# Designing a minibinder for an ASCH domain-containing protein

The target is an ASCH domain-containing protein from Bacillota.

Target sequence: MKEQQMWREFISAHPEYQNKTYQAWSYGVEPDELARLTIENIKTATASAFEEYALENEALPEEGELNIILDANEEAVCITKTIKVTVIPFIEVSNEHAYKEGEGDRSLHYWRAVHKDFFNQSYTKKGLTFHEHIPVVCEEFEVIYK

Starting binder: SLEHYNRLMAIAKRKVKGEGASAAQLEFRGREFYFEEAGDEEAEEEAYEVLQAIHRYIRDNLARI

This is the structural model for those sequences.
């Protein structure tokens, strides 16, 4: 299903959203697995690098924003609603947030290992240097359509 | 690149303004892009290709994990 078709189905079922906007995107790693965790309500949070939003001329996520999650084939899997956005240094990310991201054993130790690796690669690609105080955009969300 | 992304966005906006047609609309990320639906396969395919390029750019350059 393409994102536009899912959006049309969604606003047909929920007409209060017909004048709302959405964004559609796939996860930056293992997009099929992370999408699966999302629709199973195991993954209810995500993280991204705060500094990359300005570099890419994109607005920060905000509470109430709607997202269509795409799989590796860019097909729509579900719609989420952002319920909380926090910008905090990487080293200050909590074990509660790591658990909500639903990845691996859901521990903070696992979360730090994976995200250090990912952000280090992402920053290096942009000519930046990762450090443990980079600001991280932590989003919490709920699935509202699947 | 940001330059490539901006060029794709400019193409999408030009399709929205399509001369001689009622507003062609592309519903993309809640932005002002529109293509007329149904019966214009070429316009729909072009809009979809632009959209896919934008999705891949964001996945690769502003990823959530």
């Amino acid at each position: 299903m393409k994102e536009q078709q899912m959006w049309r189905e969604f606003i047909s079922a929920h007409p209060e959203y017909q004048n709302k906007t959405y964004q559609a995107w796939s996860y930056g790693v293992e997009p099929d697995e992370l999408a699966r965790l999302t629709i199973e309500n195991i993954k209810t949070a995500t993280a991204s690098a705060f500094e990359e939003y300005a570099l890419e001329n994109e607005a920060l996520p905000e509470e109430g924003e709607l997202n269509i999650i795409l799989d590796a084939n860019e097909e729509a899997v579900c719609i989420t609603k952002t319920i909380k956005v926090t910008v905090i240094p990487f080293i200050e990310v909590s074990n509660e947030h790591a658990y909500k991201e639903g990845e691996g054993d859901r521990s903070l130790h696992y979360w730090r290992a994976v995200h250090k690796d990912f952000f280090n690669q992402s920053y290096t690609k942009k000519g930046l240097t990762f450090h443990e105080h980079i600001p991280v955009v932590c989003e919490e969300f709920e699935v509202i359509y699947k | 690149s940001l330059e490539h992304y901006n060029r794709l966005m400019a193409i999408a906006k030009r399709k929205v303004k399509g001369e001689g047609a009622s507003a062609a609309q592309l519903e993309f990320r809640g932005r002002e892009f529109y293509f007329e639906e149904a019966g214009d396969e070429e316009a729909e395919e072009e809009a979809y290709e632009v959209l896919q390029a934008i999705h891949r750019y964001i996945r690769d350059n502003l990823a959530r994990i």

All structures and binding outcomes here are computational predictions, not measurements.

## The binder's C-terminal loop and helix 3

Problem: Binder Ala63, in the C-terminal loop, rests against target Phe118. Does A63P compromise predicted recognition relative to the parent sequence (the best design so far)?

Solution: No, it is essentially unaffected. Proline keeps the contact, so either small nonpolar residue seems adequate. Ala63 stays.

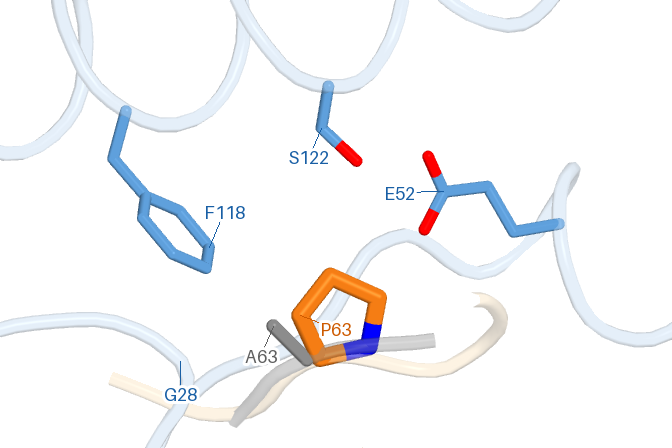
A63P with target Glu52, Phe118 and Ser122 (old side chain gray, new orange, target residues blue). Dashes in these pictures mark polar contacts in a single prediction; some don't hold up in repeat predictions, and the text doesn't count them.

Problem: Binder His55, in helix 3, hydrogen-bonds to target Glu3 and Glu74 and touches Ala24 and Leu70. Is H55R predicted to bind more tightly, more loosely or the same?

Solution: More tightly, and it becomes the parent sequence. Arginine keeps the Ala24 contact and forms a salt bridge with Glu3, while binder Lys15 gains one with target Glu58. These charge pairs may outweigh the lost Glu74 and Leu70 contacts.

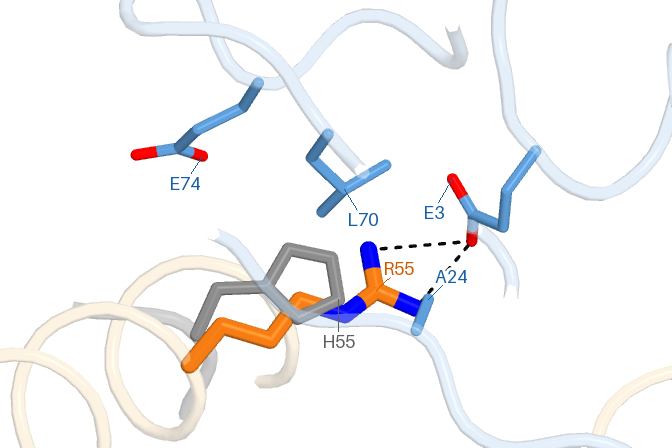
H55R with target Glu3, Ala24, Leu70 and Glu74.

## Helix 2

Problem: Binder Arg31 grazes target Gln4 and Tyr22. Is it correct that R31S outperforms the parent sequence?

Solution: Incorrect; predicted performance is on par. Serine only brushes Tyr22, suggesting that this position contributes little. Arg31 stays.

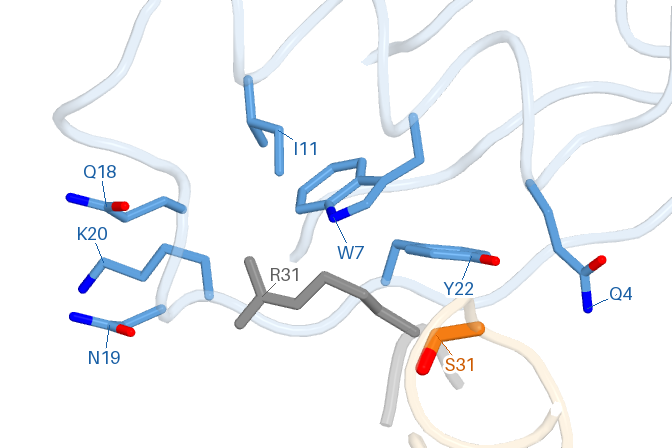
R31S with target residues including Gln4 and Tyr22.

Problem: Binder Tyr34 lies against target Gln4. Is Y34H a stronger binder?

Solution: No, it is predicted to bind about as well. Histidine makes no lasting target contact, so the Gln4 contact appears dispensable. Tyr34 stays.

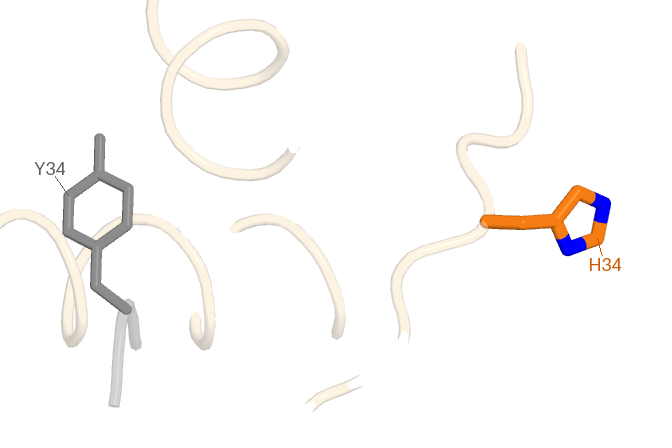
Y34H, with the old binder overlaid on the new pose and no target residue near enough to draw.

Problem: Binder Ser22 skims target Asn57 and Glu58. What is the verdict on S22N?

Solution: Neutral in the prediction. Asparagine has no persistent contact, but there was probably little to lose. Ser22 stays.

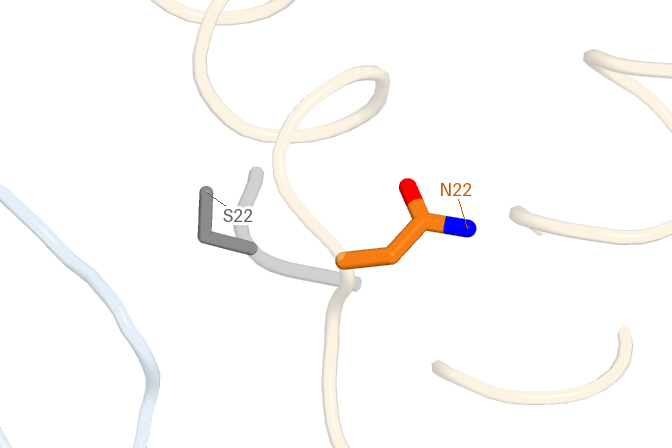
S22N, with the old binder overlaid on the new pose and no target residue near enough to draw.

## Helix 3 and the tail beyond it

Problem: Binder Arg59, in helix 3, leans on target Ser26. Does R59H compromise recognition?

Solution: Yes, predicted recognition suffers badly, and Arg59 stays. The binder can no longer be placed reliably. Arginine's reach or charge may matter, but the Ser26 contact alone does not explain so large a loss.

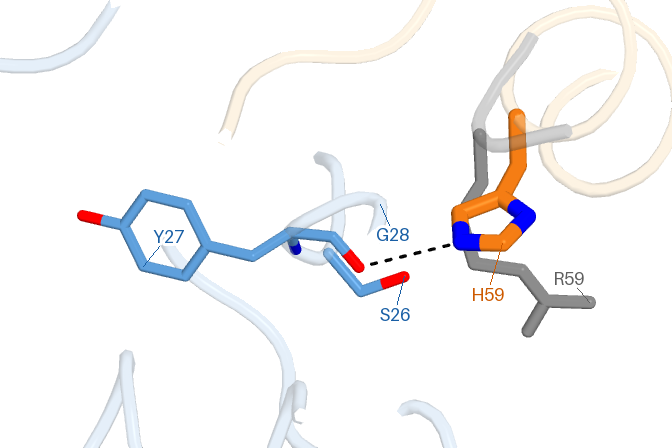
R59H with target Ser26, Tyr27 and Gly28.

Problem: Binder Arg55 forms a salt bridge with target Glu3 and touches Ala24. Does R55L give tighter, looser or unchanged binding?

Solution: Much looser, by prediction, with no dependable binding position. Unlike histidine and arginine, leucine cannot donate a side-chain hydrogen bond, which probably leaves Glu3 without a partner. Arg55 stays.

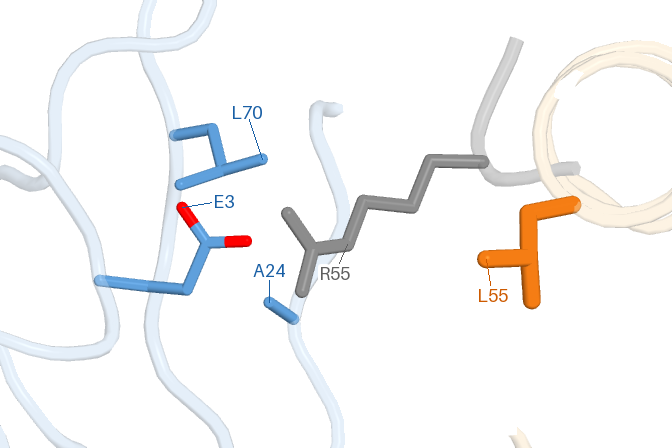
R55L with target Glu3, Ala24 and Leu70.

Problem: The binder's terminal Ile65 nestles against target Val29, His115, Phe118 and Phe119, while its backbone hydrogen-bonds to Lys43, Thr46 and Ala47. Is it correct that I65G outperforms the parent sequence?

Solution: Incorrect; it is predicted to underperform. The backbone bonds survive, but the side-chain packing disappears, probably leaving a pocket empty. Ile65 stays.

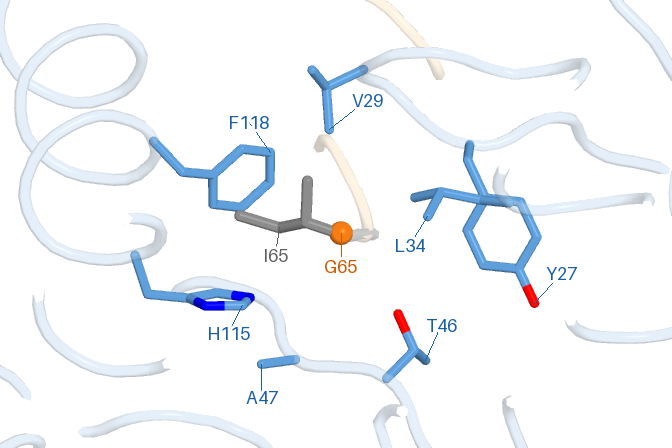
I65G with target residues including Val29, Thr46, His115 and Phe118.

Problem: Binder Leu62, in the tail, sits against target Glu52, Tyr53, Glu56 and Glu58. Is L62M a stronger binder?

Solution: No, it is predicted to be far weaker, and its placement becomes uncertain. Both residues are hydrophobic, so the site may need leucine's branched shape rather than a longer, flexible chain. Leu62 stays.

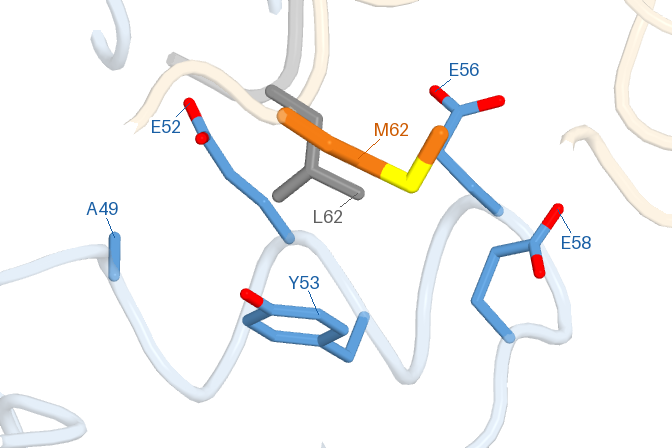
L62M with target Glu52, Tyr53, Glu56 and Glu58.

Problem: Binder Ile65 occupies the pocket by target Val29, His115 and Phe118. What is the verdict on I65K?

Solution: Neutral, as modelled. Lysine keeps the backbone bonds, lies along Val114, His115 and Phe118, and forms a salt bridge with Glu103. Its carbon chain and charge together seem to substitute for isoleucine's packing. Ile65 stays.

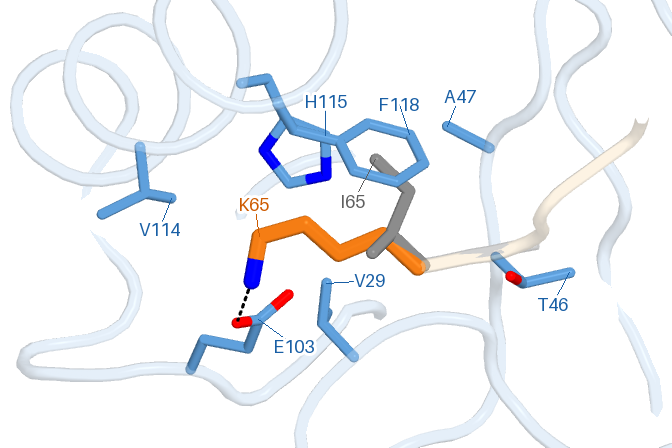
I65K with target Glu103, Val114, His115 and Phe118.

## Across helices 2 and 3 and the tail

Problem: Binder Glu27, in helix 2, hydrogen-bonds to the backbone of target Ala24. Does E27Y compromise recognition?

Solution: No, predicted recognition improves greatly, making this the parent sequence. Tyrosine itself has no stable target contact, but the binder shifts. Binder Lys17, Ala21 and Ser22 gain hydrogen bonds to target Asn57, Glu58 and Gln23, respectively, while binder Lys15 and Gly20 lose theirs. The benefit seems indirect, and the contacts do not establish its cause.

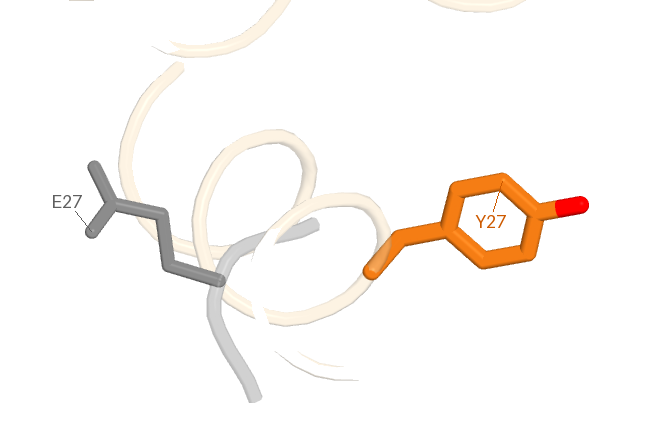
E27Y, with the old binder overlaid on the new pose and no target residue near enough to draw.

Problem: Binder Gln52, in helix 3, touches target Glu74. Is binding tighter, looser or the same with Q52L?

Solution: Predicted to be about the same. Leucine keeps the contact, which apparently needs no polar group. Elsewhere, binder Arg55 gains a salt bridge with Glu74, while binder Arg29 loses hydrogen bonds. Gln52 stays.

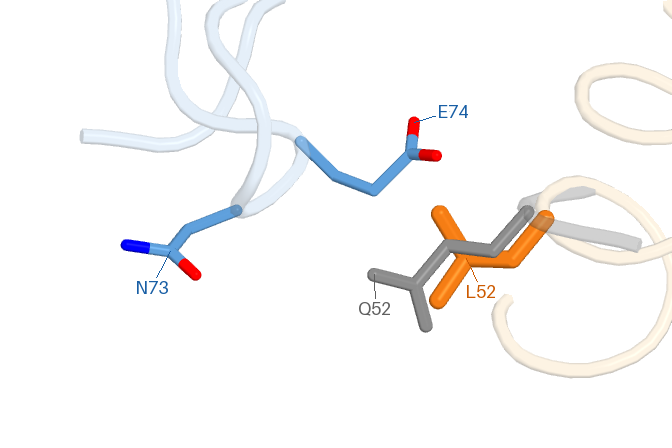
Q52L with target Asn73 and Glu74.

Problem: Binder Ile65 now contacts target Gly28, Val29, His115, Phe118 and Phe119. Is it correct that I65T outperforms the parent sequence?

Solution: Incorrect; the two are predicted to be on par. Threonine keeps the backbone bonds and touches Val29, His115 and Phe118. New hydrogen bonds to His115 and the Ala47 backbone may offset its smaller size. Ile65 stays.

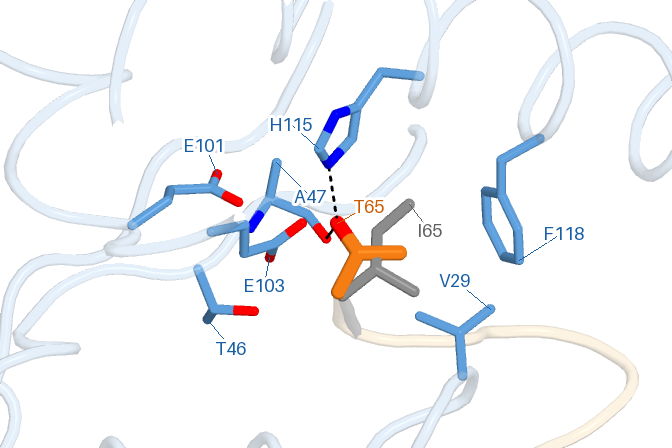
I65T with target Val29, Ala47, His115 and Phe118.

Problem: Binder Arg55 now touches target Leu70 and keeps its salt bridge with Glu3. Is R55H a stronger binder?

Solution: Yes, it is predicted to be stronger and becomes the parent sequence. Histidine hydrogen-bonds to Glu3 and Glu74 and packs against Ala24 and Leu70, while binder Lys17 gains a salt bridge with target Glu56. This reverses H55R, so the preferred residue probably depends on the pose, which E27Y has since shifted.

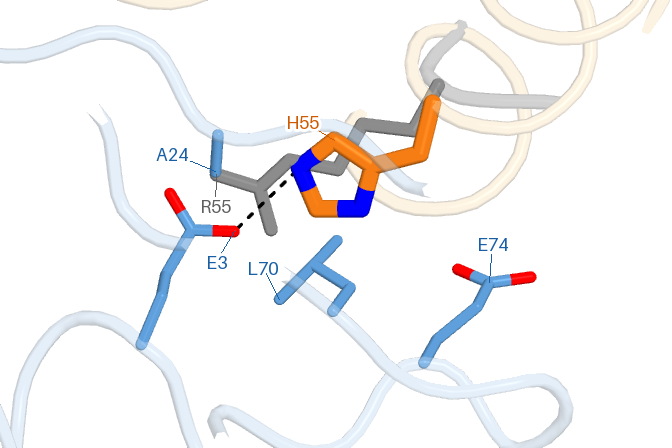
R55H with target Glu3, Ala24, Leu70 and Glu74.

## Helix 2 and the preceding loop

Problem: Binder Arg29 forms a salt bridge with target Glu3, touches Gln4, and hydrogen-bonds to Tyr22's backbone and side chain. What is the verdict on R29V?

Solution: Strongly detrimental in the prediction. Valine holds no target contact, the binder shifts, and its Lys17 loses bonds to target Leu55 and Glu56. A short nonpolar side chain presumably cannot sustain arginine's polar network. Arg29 stays.

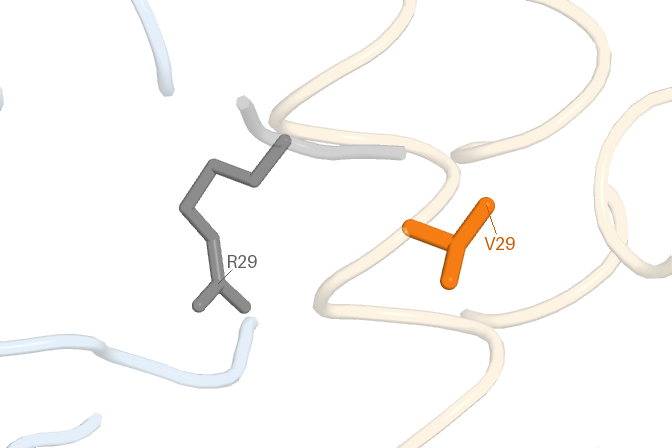
R29V, with the old binder overlaid on the new pose and no target residue near enough to draw.

Problem: Binder Ala21, in the loop, hydrogen-bonds through its backbone to target Glu58. Does A21V compromise recognition?

Solution: No, predicted recognition barely changes. Valine adds packing against Glu58 and keeps the bond, which likely needs no particular side chain. Ala21 stays.

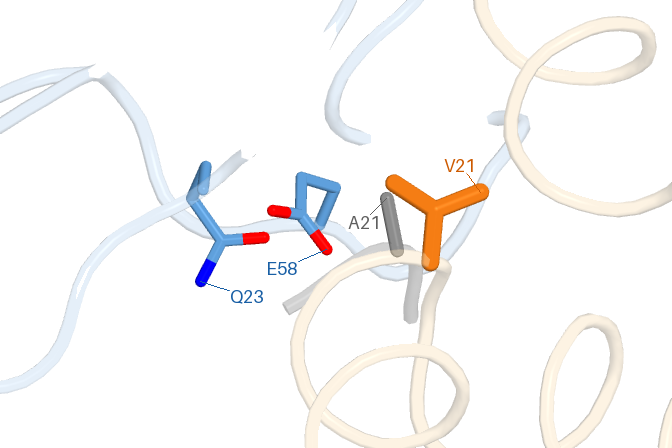
A21V with target Gln23 and Glu58.

## What the target wants

The best design differs from the start only by E27Y, since position 55 returns to histidine. It is predicted to bind far better, with a confidently modelled interface.

Final binder: SLEHYNRLMAIAKRKVKGEGASAAQLYFRGREFYFEEAGDEEAEEEAYEVLQAIHRYIRDNLARI

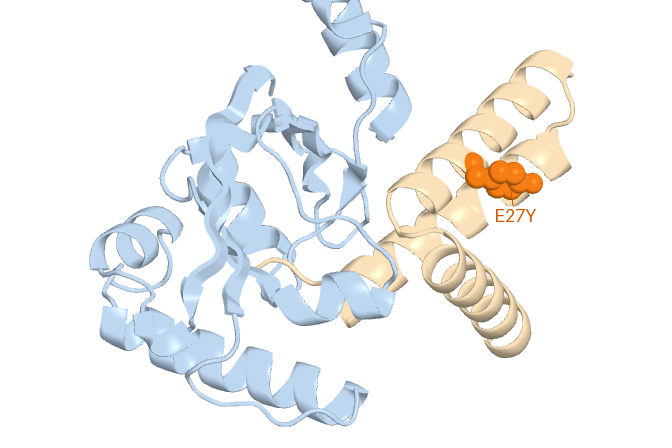
The final complex, with the target pale blue, the binder pale orange and the changed side chain as orange spheres.

The predictions favor hydrogen-bond donors facing target Glu3: arginine at binder position 29, and histidine or arginine at 55, with histidine preferred alongside Tyr27. They also favor Tyr27 itself, apparently for its effect on the pose, and Arg59 over histidine.

In the binder's tail, they favor leucine at 62, against target Tyr53 and its neighboring glutamates. Position 65 anchors through its backbone and needs a side chain reaching target His115 and Phe118; isoleucine, lysine and threonine all serve. Binder Arg64, which pairs with target Glu139, is part of this anchor but remains untested.

Binder positions 21, 22, 31, 34, 52 and 63 tolerate the substitutions tried, without predicted gain. The predictions argue against nonpolar replacements at 29 and 55, glycine at 65, and even the seemingly conservative methionine at 62.